# Side-chain swaps in a minibinder against a bS18 acetyltransferase

The target was the [ribosomal protein bS18]-alanine N-acetyltransferase of Loigolactobacillus.

Target sequence: MKIWQPEKTLLIAQAETLAATCYHLAMAGYRDGSPWSVATFTSNLQAAQQHYLFLKQGDTLCGFLSYSQVLDEIEITNIVVAPAWQQQGWAWFLWQEWLASLPSAQLFLEVRASNTPAYQLYQKLGFTVIGRRKAYYQVPVEDAILMKKEWKVQ

Starting minibinder sequence: SDDELMLEVGRLRRAILAAKSDDERRAAARRLENHPGANSGSPELRQFWRLVAGRVPFERLLAN

Predicted complex (target, then binder):
């Protein structure tokens, strides 16, 4: 298992293929299915501020982390691991490798209020709650918890 | 600079999500709708604004 972080030019060139893969991973890996359509992934992959890290084994993509970055502010937009690779430490591996690649920054994310495993992971990673938005998620309707972490390069 | 405007757009989105009252939320949403990024001559800023605005929940405060 390796981390693969393609450059933006490659993401744009392969946006439709990678969007289909990201959609499949999200549909399979999130409890409630994919929060985004293939079209939304395609647009996101092409955006200059968006970055993608993939878990890769051979030619198979097993999970990904996506984020936007503007200067020292970063929003995590997706993190998912395919079911066959879950509960084996790969999400933790992806987080640690990603954090090590970043400059000092403020990190933000949203999580479904009912997603206790993800919420507990983020607290363990040093995220704190800064807001709650009623009915933010759809299908099913659910509140989001907004969280923040300050990251400093050691 | 475009980076500073993009920071403001992202901060407005988070203010909408974290708002504790409908008045706060509506004020932040209005600022996002009227933000210079919506009609910017910079393709990058305009694209970033669209992506951020599209991630705000369906609310009557953001026109479609």
């Amino acid at each position: 298992m390796k981390i693969w972080q393609p450059e933006k030019t490659l993401l744009i060139a392969q946006a439709e293929t990678l969007a289909a893969t990201c959609y499949h991973l999200a549909m399979a890996g999130y409890r409630d299915g994919s929060p985004w359509s293939v079209a939304t992934f395609t647009s996101n992959l092409q955006a200059a501020q968006q970055h993608y890290l993939f878990l890769k084994q051979g030619d198979t993509l097993c999970g990904f982390l996506s984020y936007s970055q503007v200067l020292d502010e970063i929003e995590i937009t997706n993190i998912v691991v395919a079911p066959a690779w879950q509960q084996q430490g790969w999400a933790w591996f992806l987080w640690q490798e990603w954090l090590a690649s970043l400059p000092s920054a403020q990190l933000f994310l949203e999580v479904r209020a009912s997603n206790t495993p993800a919420y507990q992971l983020y607290q363990k990673l040093g995220f704190t709650v800064i807001g709650r938005r009623k009915a933010y998620y759809q299908v099913p309707v659910e509140d989001a918890i907004l969280m923040k972490k300050e990251w400093k390069v050691q | 600079s475009d980076d500073e405007l993009m920071l403001e757009v992202g901060r407005l989105r988070r203010a909408i999500l974290a708002a504790k009252s409908d008045d706060e939320r509506r004020a932040a949403a209005r600022r996002l709708e009227n933000h210079p990024g919506a009609n910017s001559g910079s393709p990058e800023l305009r694209q970033f604004w669209r992506l951020v605005a599209g991630r705000v929940p369906f609310e009557r405060l953001l026109a479609n």

All structures and all effects of sequence changes were computed, and none was measured.

## 1. p.Arg25Met

The first swap replaced Arg25, in the binder's second helix, which lay against the target's Arg133 despite their shared positive charge. The sequence containing p.Arg25Met was predicted to bind far more loosely than the starting design, which remained the reference. No reliable pose emerged. Removing a repulsion would ordinarily help, so the contacts did not explain the result.

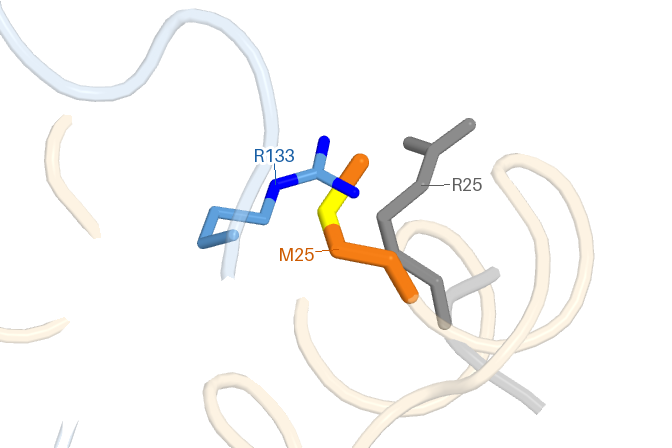
The p.Arg25Met variant on the earlier pose beside target Arg133, with the old side chain gray, the new one orange and target residues blue. Each close-up shows one of several predicted models, with close polar atoms joined by dashes; a bond that most other predictions lack is treated as absent in the text.

## 2. p.Pro57Tyr

Pro57, in a binder loop, had no consistent contact with the target. The p.Pro57Tyr variant was expected to bind much worse than the reference, and it could not be placed with confidence. Proline restricts the backbone, and the loop may have depended on that stiffness.

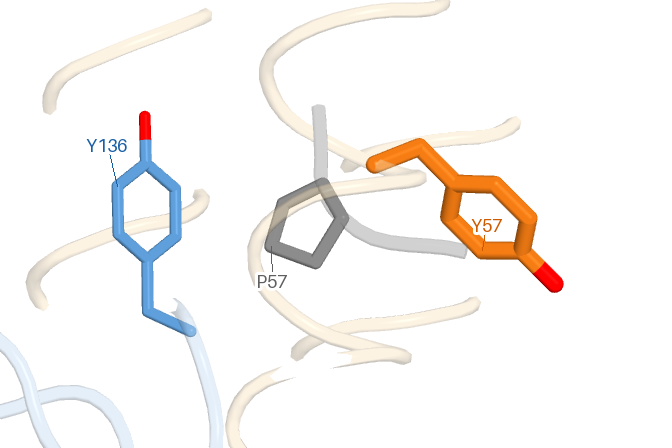
The p.Pro57Tyr variant on the earlier pose, with target Tyr136.

## 3. p.Glu4Pro

Glu4, near the start of the binder's first helix, likewise made no lasting target contact. After p.Glu4Pro, the binder showed a large predicted loss in affinity, and its position was uncertain. Proline may have disturbed the helix where the neighboring Asp3, Met6 and Leu7 rested on the target's Val70 and Leu71.

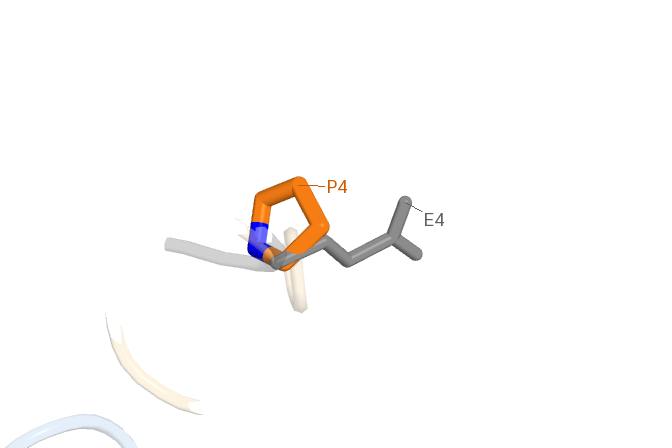
The p.Glu4Pro variant on the earlier pose, with no target residue near enough to draw.

## 4. p.Arg14Trp

Arg14, in the first helix, formed salt bridges with the target's Glu73 and Glu75 and leaned on its Phe108. The sequence containing p.Arg14Trp bound far more loosely in the model. Tryptophan packed against target Phe108, Leu109 and Leu146, while binder Leu17 lost contact with target Arg133. Hydrophobic packing apparently could not replace the charge pairing.

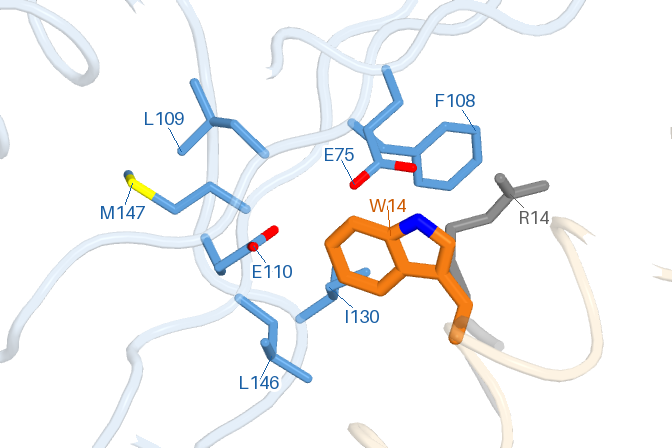
The p.Arg14Trp swap among target Glu75, Phe108, Glu110 and Leu146.

## 5. p.Arg14Pro

The same arginine, still paired with target Glu73 and Glu75, was next exchanged for proline. Predicted binding for p.Arg14Pro was much worse, with no dependable pose. Proline lacks both the charge and the backbone NH needed within a helix, and either absence could have mattered.

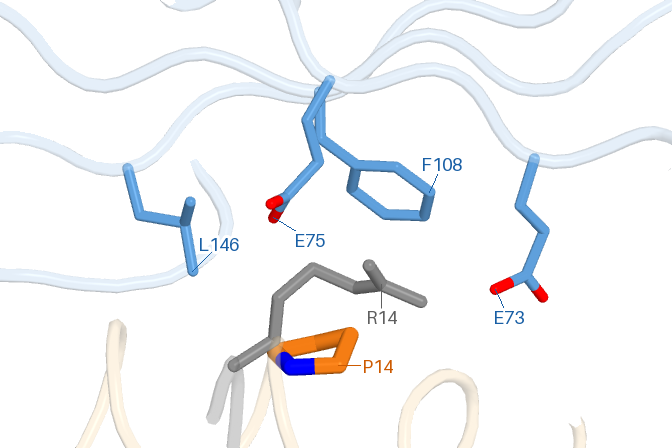
The p.Arg14Pro variant on the earlier pose, with target Glu73, Glu75, Phe108 and Leu146.

## 6. p.Lys20Glu

Lys20, in the loop after the binder's first helix, had no persistent contact with the target. After p.Lys20Glu, the binder showed a large gain in computed affinity, and this variant became the reference. Glu20 also stayed clear of the target, although binder Arg60 now rested on target Gln138. Direct contacts did not account for the gain. The charge reversal may have steadied the loop or eased the approach of an arginine-rich binder to the target's Arg132 and Arg133.

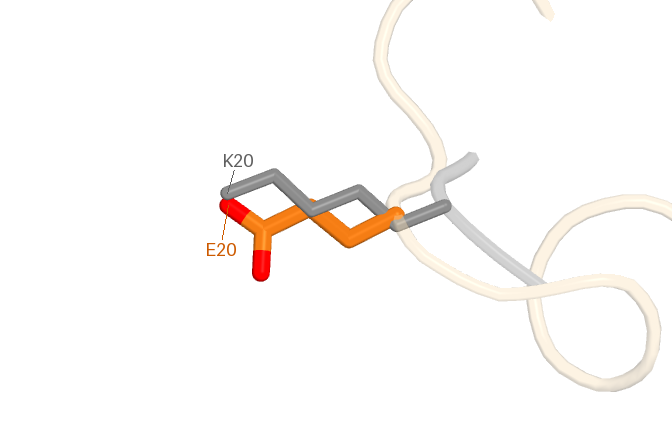
The p.Lys20Glu swap, with no target residue within drawing range.

## 7. p.Arg14Asp

In the new reference, binder Arg14 paired with target Glu73 and lay against Phe108 and Leu146. The sequence containing p.Arg14Asp was predicted to bind far more loosely, and no convincing complex was obtained. A short acidic side chain would forfeit the salt bridge and bring negative charge toward the target's glutamates.

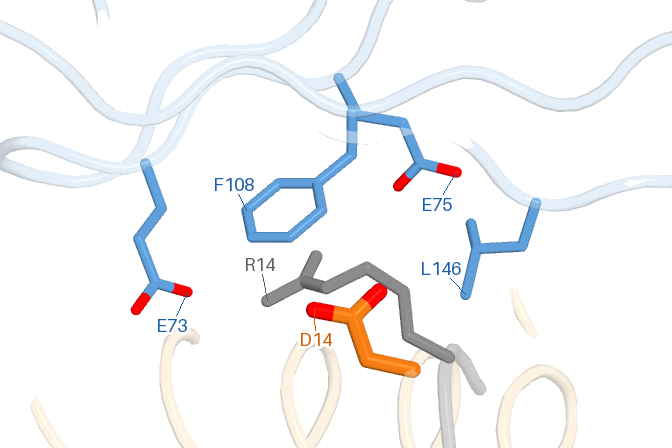
The p.Arg14Asp variant on the earlier pose, with target Glu73, Glu75, Phe108 and Leu146.

## 8. p.Glu44Lys

Glu44, in the binder's third helix, only grazed the target's Ala48. The p.Glu44Lys variant was expected to bind about as well as the reference, which was retained. Lysine packed against target Ala48 and Gln49. Neither is charged, which may explain why reversing the charge mattered so little.

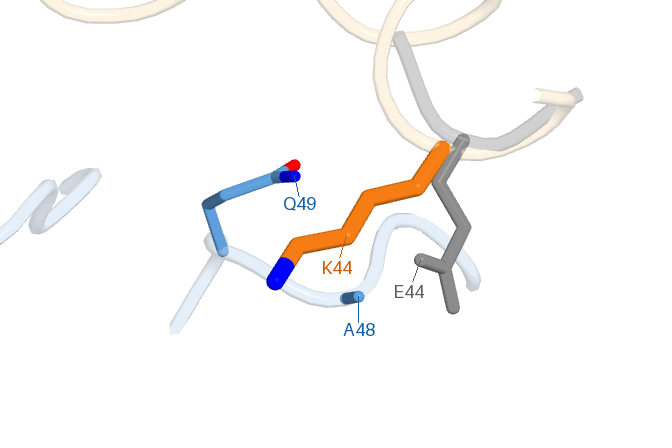
The p.Glu44Lys swap beside target Ala48 and Gln49.

## 9. p.Glu44Phe

This step put an aromatic ring in place of Glu44 and its faint contact with target Ala48. After p.Glu44Phe, modelled affinity fell far below that of the reference. Phenylalanine lay against Ala48, a contact that did not itself explain the loss. A bulky, nonpolar ring may have suited this edge of the interface less well than a flexible chain.

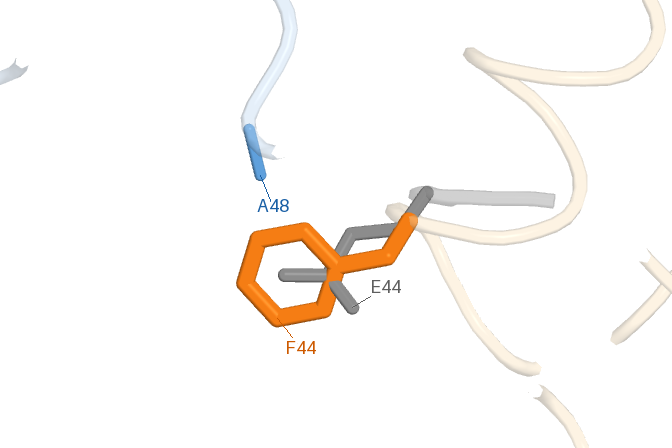
The p.Glu44Phe swap beside target Ala48.

## 10. p.Arg55Gln

Arg55, in the third helix, formed a salt bridge with the target's Glu110 and a backbone hydrogen bond to its Tyr136. The sequence containing p.Arg55Gln was predicted to bind more loosely. Glutamine instead packed against and hydrogen-bonded to target Trp36. This neutral contact was probably a poor substitute for the charged one.

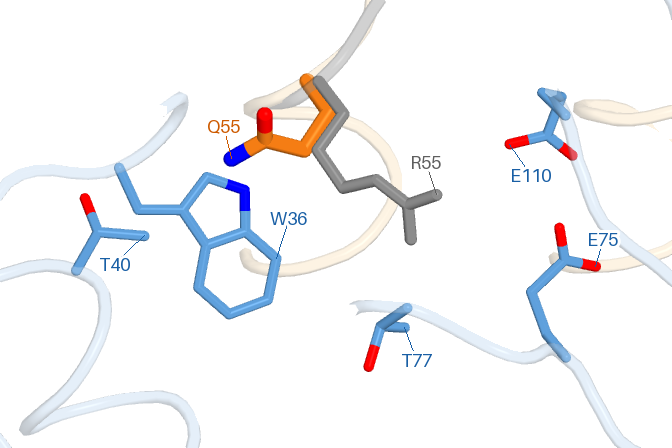
The p.Arg55Gln swap, with target Trp36, Thr40, Glu75, Thr77 and Glu110.

## 11. p.Ile16Phe

Ile16, late in the first helix, only brushed the target's Arg133. The p.Ile16Phe variant bound worse than the reference in the model. Phe16 packed against Arg133 and made a backbone hydrogen bond to it, but binder Arg60 lost its hold on the backbone of target Tyr136 and on Gln138. The larger ring may have shifted the binder along this target loop.

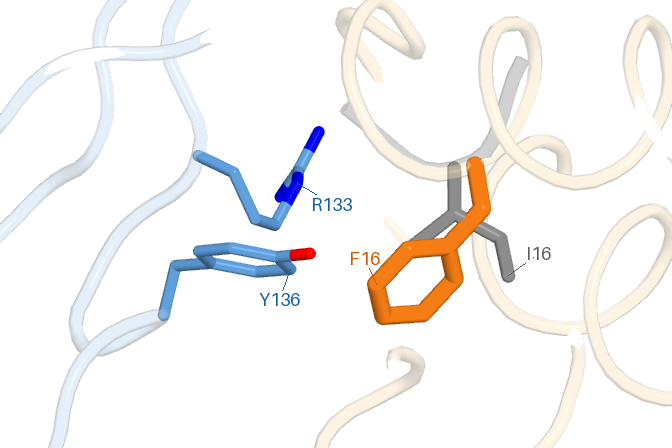
The p.Ile16Phe swap near target Arg133 and Tyr136.

## 12. p.Arg25Met

The swap of step 1 was repeated on the reference carrying Glu20, where binder Arg25 still pressed against the like-charged Arg133 of the target. After p.Arg25Met, the binder showed a predicted gain in affinity, and the variant became the reference. Methionine kept the packing against Arg133, and binder Asp22 gained a salt bridge to that arginine, although binder Leu17 lost contact with target Glu110. Relief of repulsion was a plausible cause, but given step 1, the benefit seemed to depend on Glu20 being present.

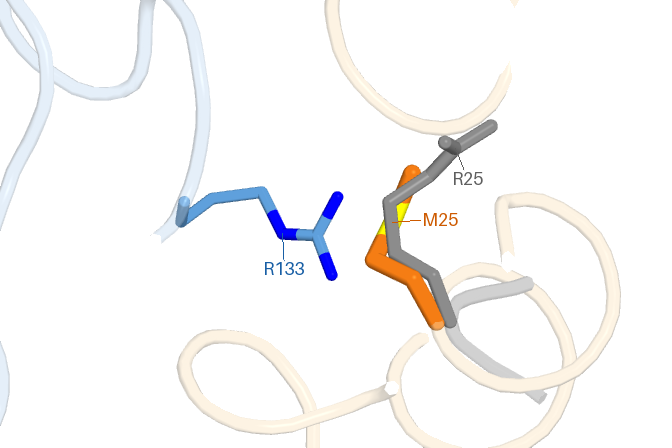
The p.Arg25Met swap against target Arg133.

## 13. p.Arg11Ile

Arg11, in the first helix, formed a salt bridge with the target's Glu73. The sequence containing p.Arg11Ile was expected to bind far more loosely, and its placement was unresolved. Isoleucine cannot pair with a carboxylate, and the nearby Arg14 was apparently not enough to compensate.

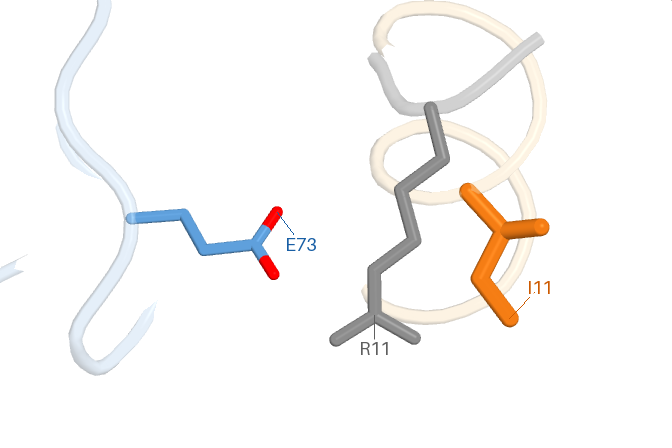
The p.Arg11Ile variant on the earlier pose, with target Glu73.

## 14. p.Glu44Ala

Binder Glu44 now lightly touched the target's Ala48 and Gln49. For p.Glu44Ala, computed binding was about the same, and the reference stood. Alanine merely skimmed Gln49. Elsewhere, binder Arg13 gained a hydrogen bond to target Tyr136, and binder Asp22 lost its salt bridge with target Arg133. Together with the lysine result, this suggested that position 44 needed neither charge nor length.

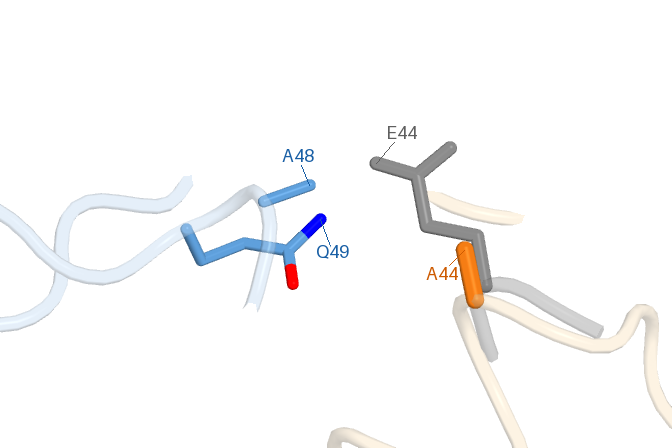
The p.Glu44Ala swap beside target Ala48 and Gln49.

## 15. p.Ala19Asp

Ala19, in the loop following the first helix, made a backbone hydrogen bond to the target's Arg133. After p.Ala19Asp, the binder showed a large predicted loss in affinity and had no trustworthy pose. Although an acid might seem a natural partner for arginine, the larger, charged side chain may have distorted the loop that presented this bond.

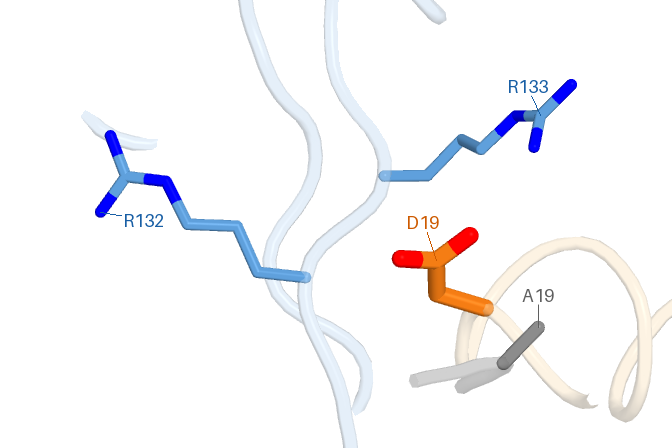
The p.Ala19Asp swap near target Arg132 and Arg133.

## 16. p.Arg14Tyr

Binder Arg14 still paired with target Glu73 and rested on Phe108 and Leu146. The sequence containing p.Arg14Tyr was predicted to bind far more loosely, with no well-defined complex. All the replacements tried here lacked a positive charge, which made the lost salt bridge the simplest shared explanation.

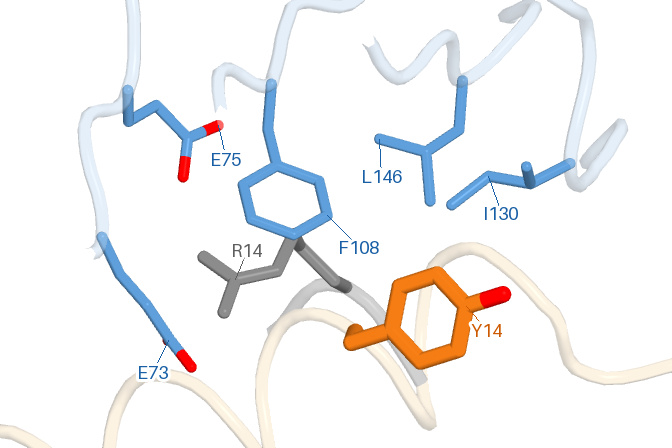
The p.Arg14Tyr variant on the earlier pose, with target Glu73, Glu75, Phe108 and Leu146.

## 17. p.Arg60Ile

Arg60, in the binder's fourth helix, hydrogen-bonded to the backbone of target Ala135 and Tyr136 and lay against Gln138. The p.Arg60Ile variant was expected to bind about as well as the reference and was not kept. Isoleucine packed on Tyr136. Binder Arg13 gained a hydrogen bond to that tyrosine, while binder Arg14 and Leu17 reached target Glu75 and Glu110, respectively. Against this, Leu17 lost its backbone bond to target Arg132, and binder Asp22 lost its salt bridge with target Arg133. These changes may have roughly cancelled.

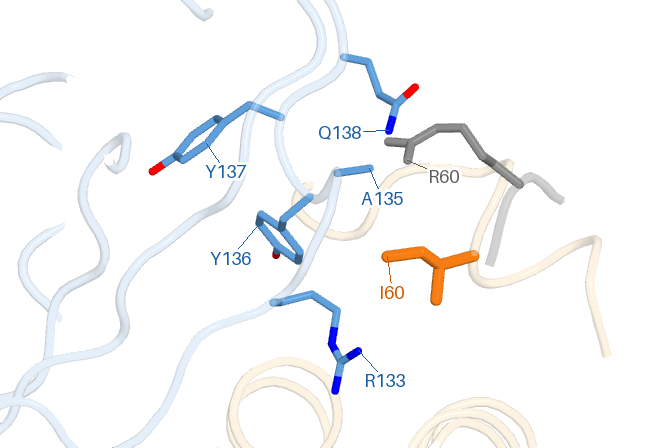
The p.Arg60Ile swap alongside target Ala135, Tyr136 and Gln138.

## 18. p.Gln47Glu

Gln47, in the binder's third helix, rested on the target's Ala47. After p.Gln47Glu, predicted affinity was on a par with the reference, which again stood. Glutamate kept that packing and added a hydrogen bond to the backbone of target Ala48, while binder Leu17 regained contact with target Glu110. The similar shapes of glutamine and glutamate probably made them interchangeable here.

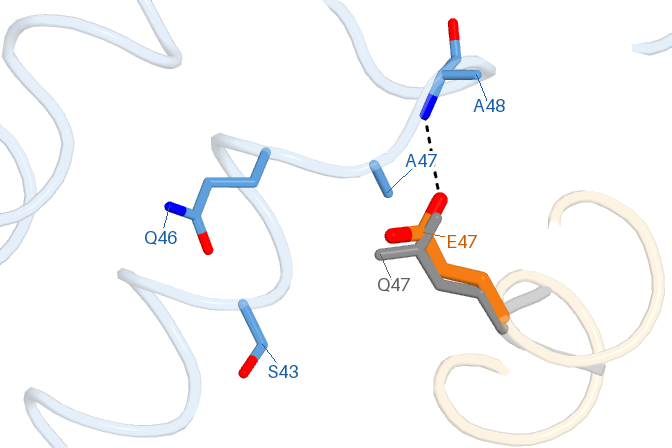
The p.Gln47Glu swap, with target Ser43, Gln46, Ala47 and Ala48.

## 19. p.Leu17Arg

Leu17, at the end of the first helix, nestled against the target's Arg133, Tyr136 and Leu146 and made a backbone-to-backbone hydrogen bond with its Arg132. The sequence containing p.Leu17Arg bound far more loosely in the model and could not be positioned reliably. Arginine would have pushed a positive charge into a partly hydrophobic site bordered by Arg133.

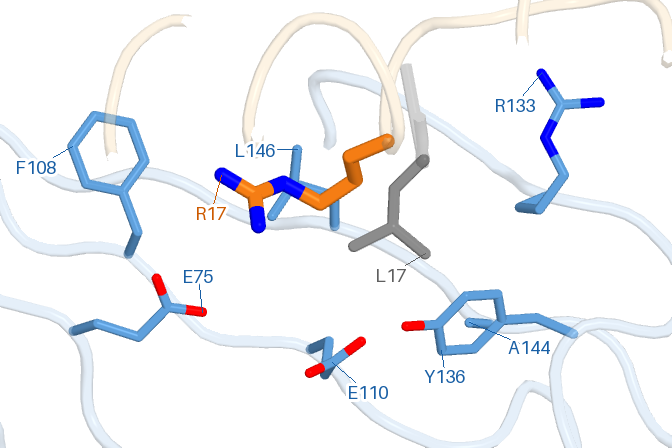
The p.Leu17Arg variant on the earlier pose, with target Glu110, Arg133, Tyr136 and Leu146.

## The final design and the target's preferences

The best design carried p.Lys20Glu and p.Arg25Met. It was predicted to bind far better than the starting design, with a confidently modelled interface.

Final sequence: SDDELMLEVGRLRRAILAAESDDEMRAAARRLENHPGANSGSPELRQFWRLVAGRVPFERLLAN

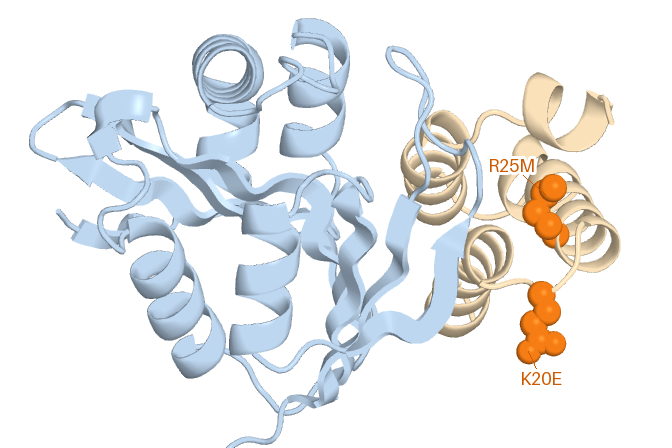
The final complex, with the target pale blue, the binder pale orange and the side chains that differ from the start as orange spheres.

The predictions favored arginines facing the target's acidic strands: binder Arg11 and Arg14 against Glu73, and Arg55 against Glu110. Binder Arg13 also paired with target Glu75 and Glu110, but was never varied. Nonpolar packing came from binder Leu17, against target Tyr136 and Leu146, and from the untested Met6, Leu7 and Phe48 around target Val70.

Near the target's Arg133, the predictions favored less positive charge on the binder, with glutamate at position 20 and, in its presence, methionine at 25. Binder positions 44, 47 and 60 tolerated some changes without benefit.

The predictions argued against giving up the arginines at binder positions 11, 14 and 55, and against charged replacements for Leu17 or Ala19. They also disfavored phenylalanine at 16 or 44, proline in the first helix and tyrosine in place of Pro57.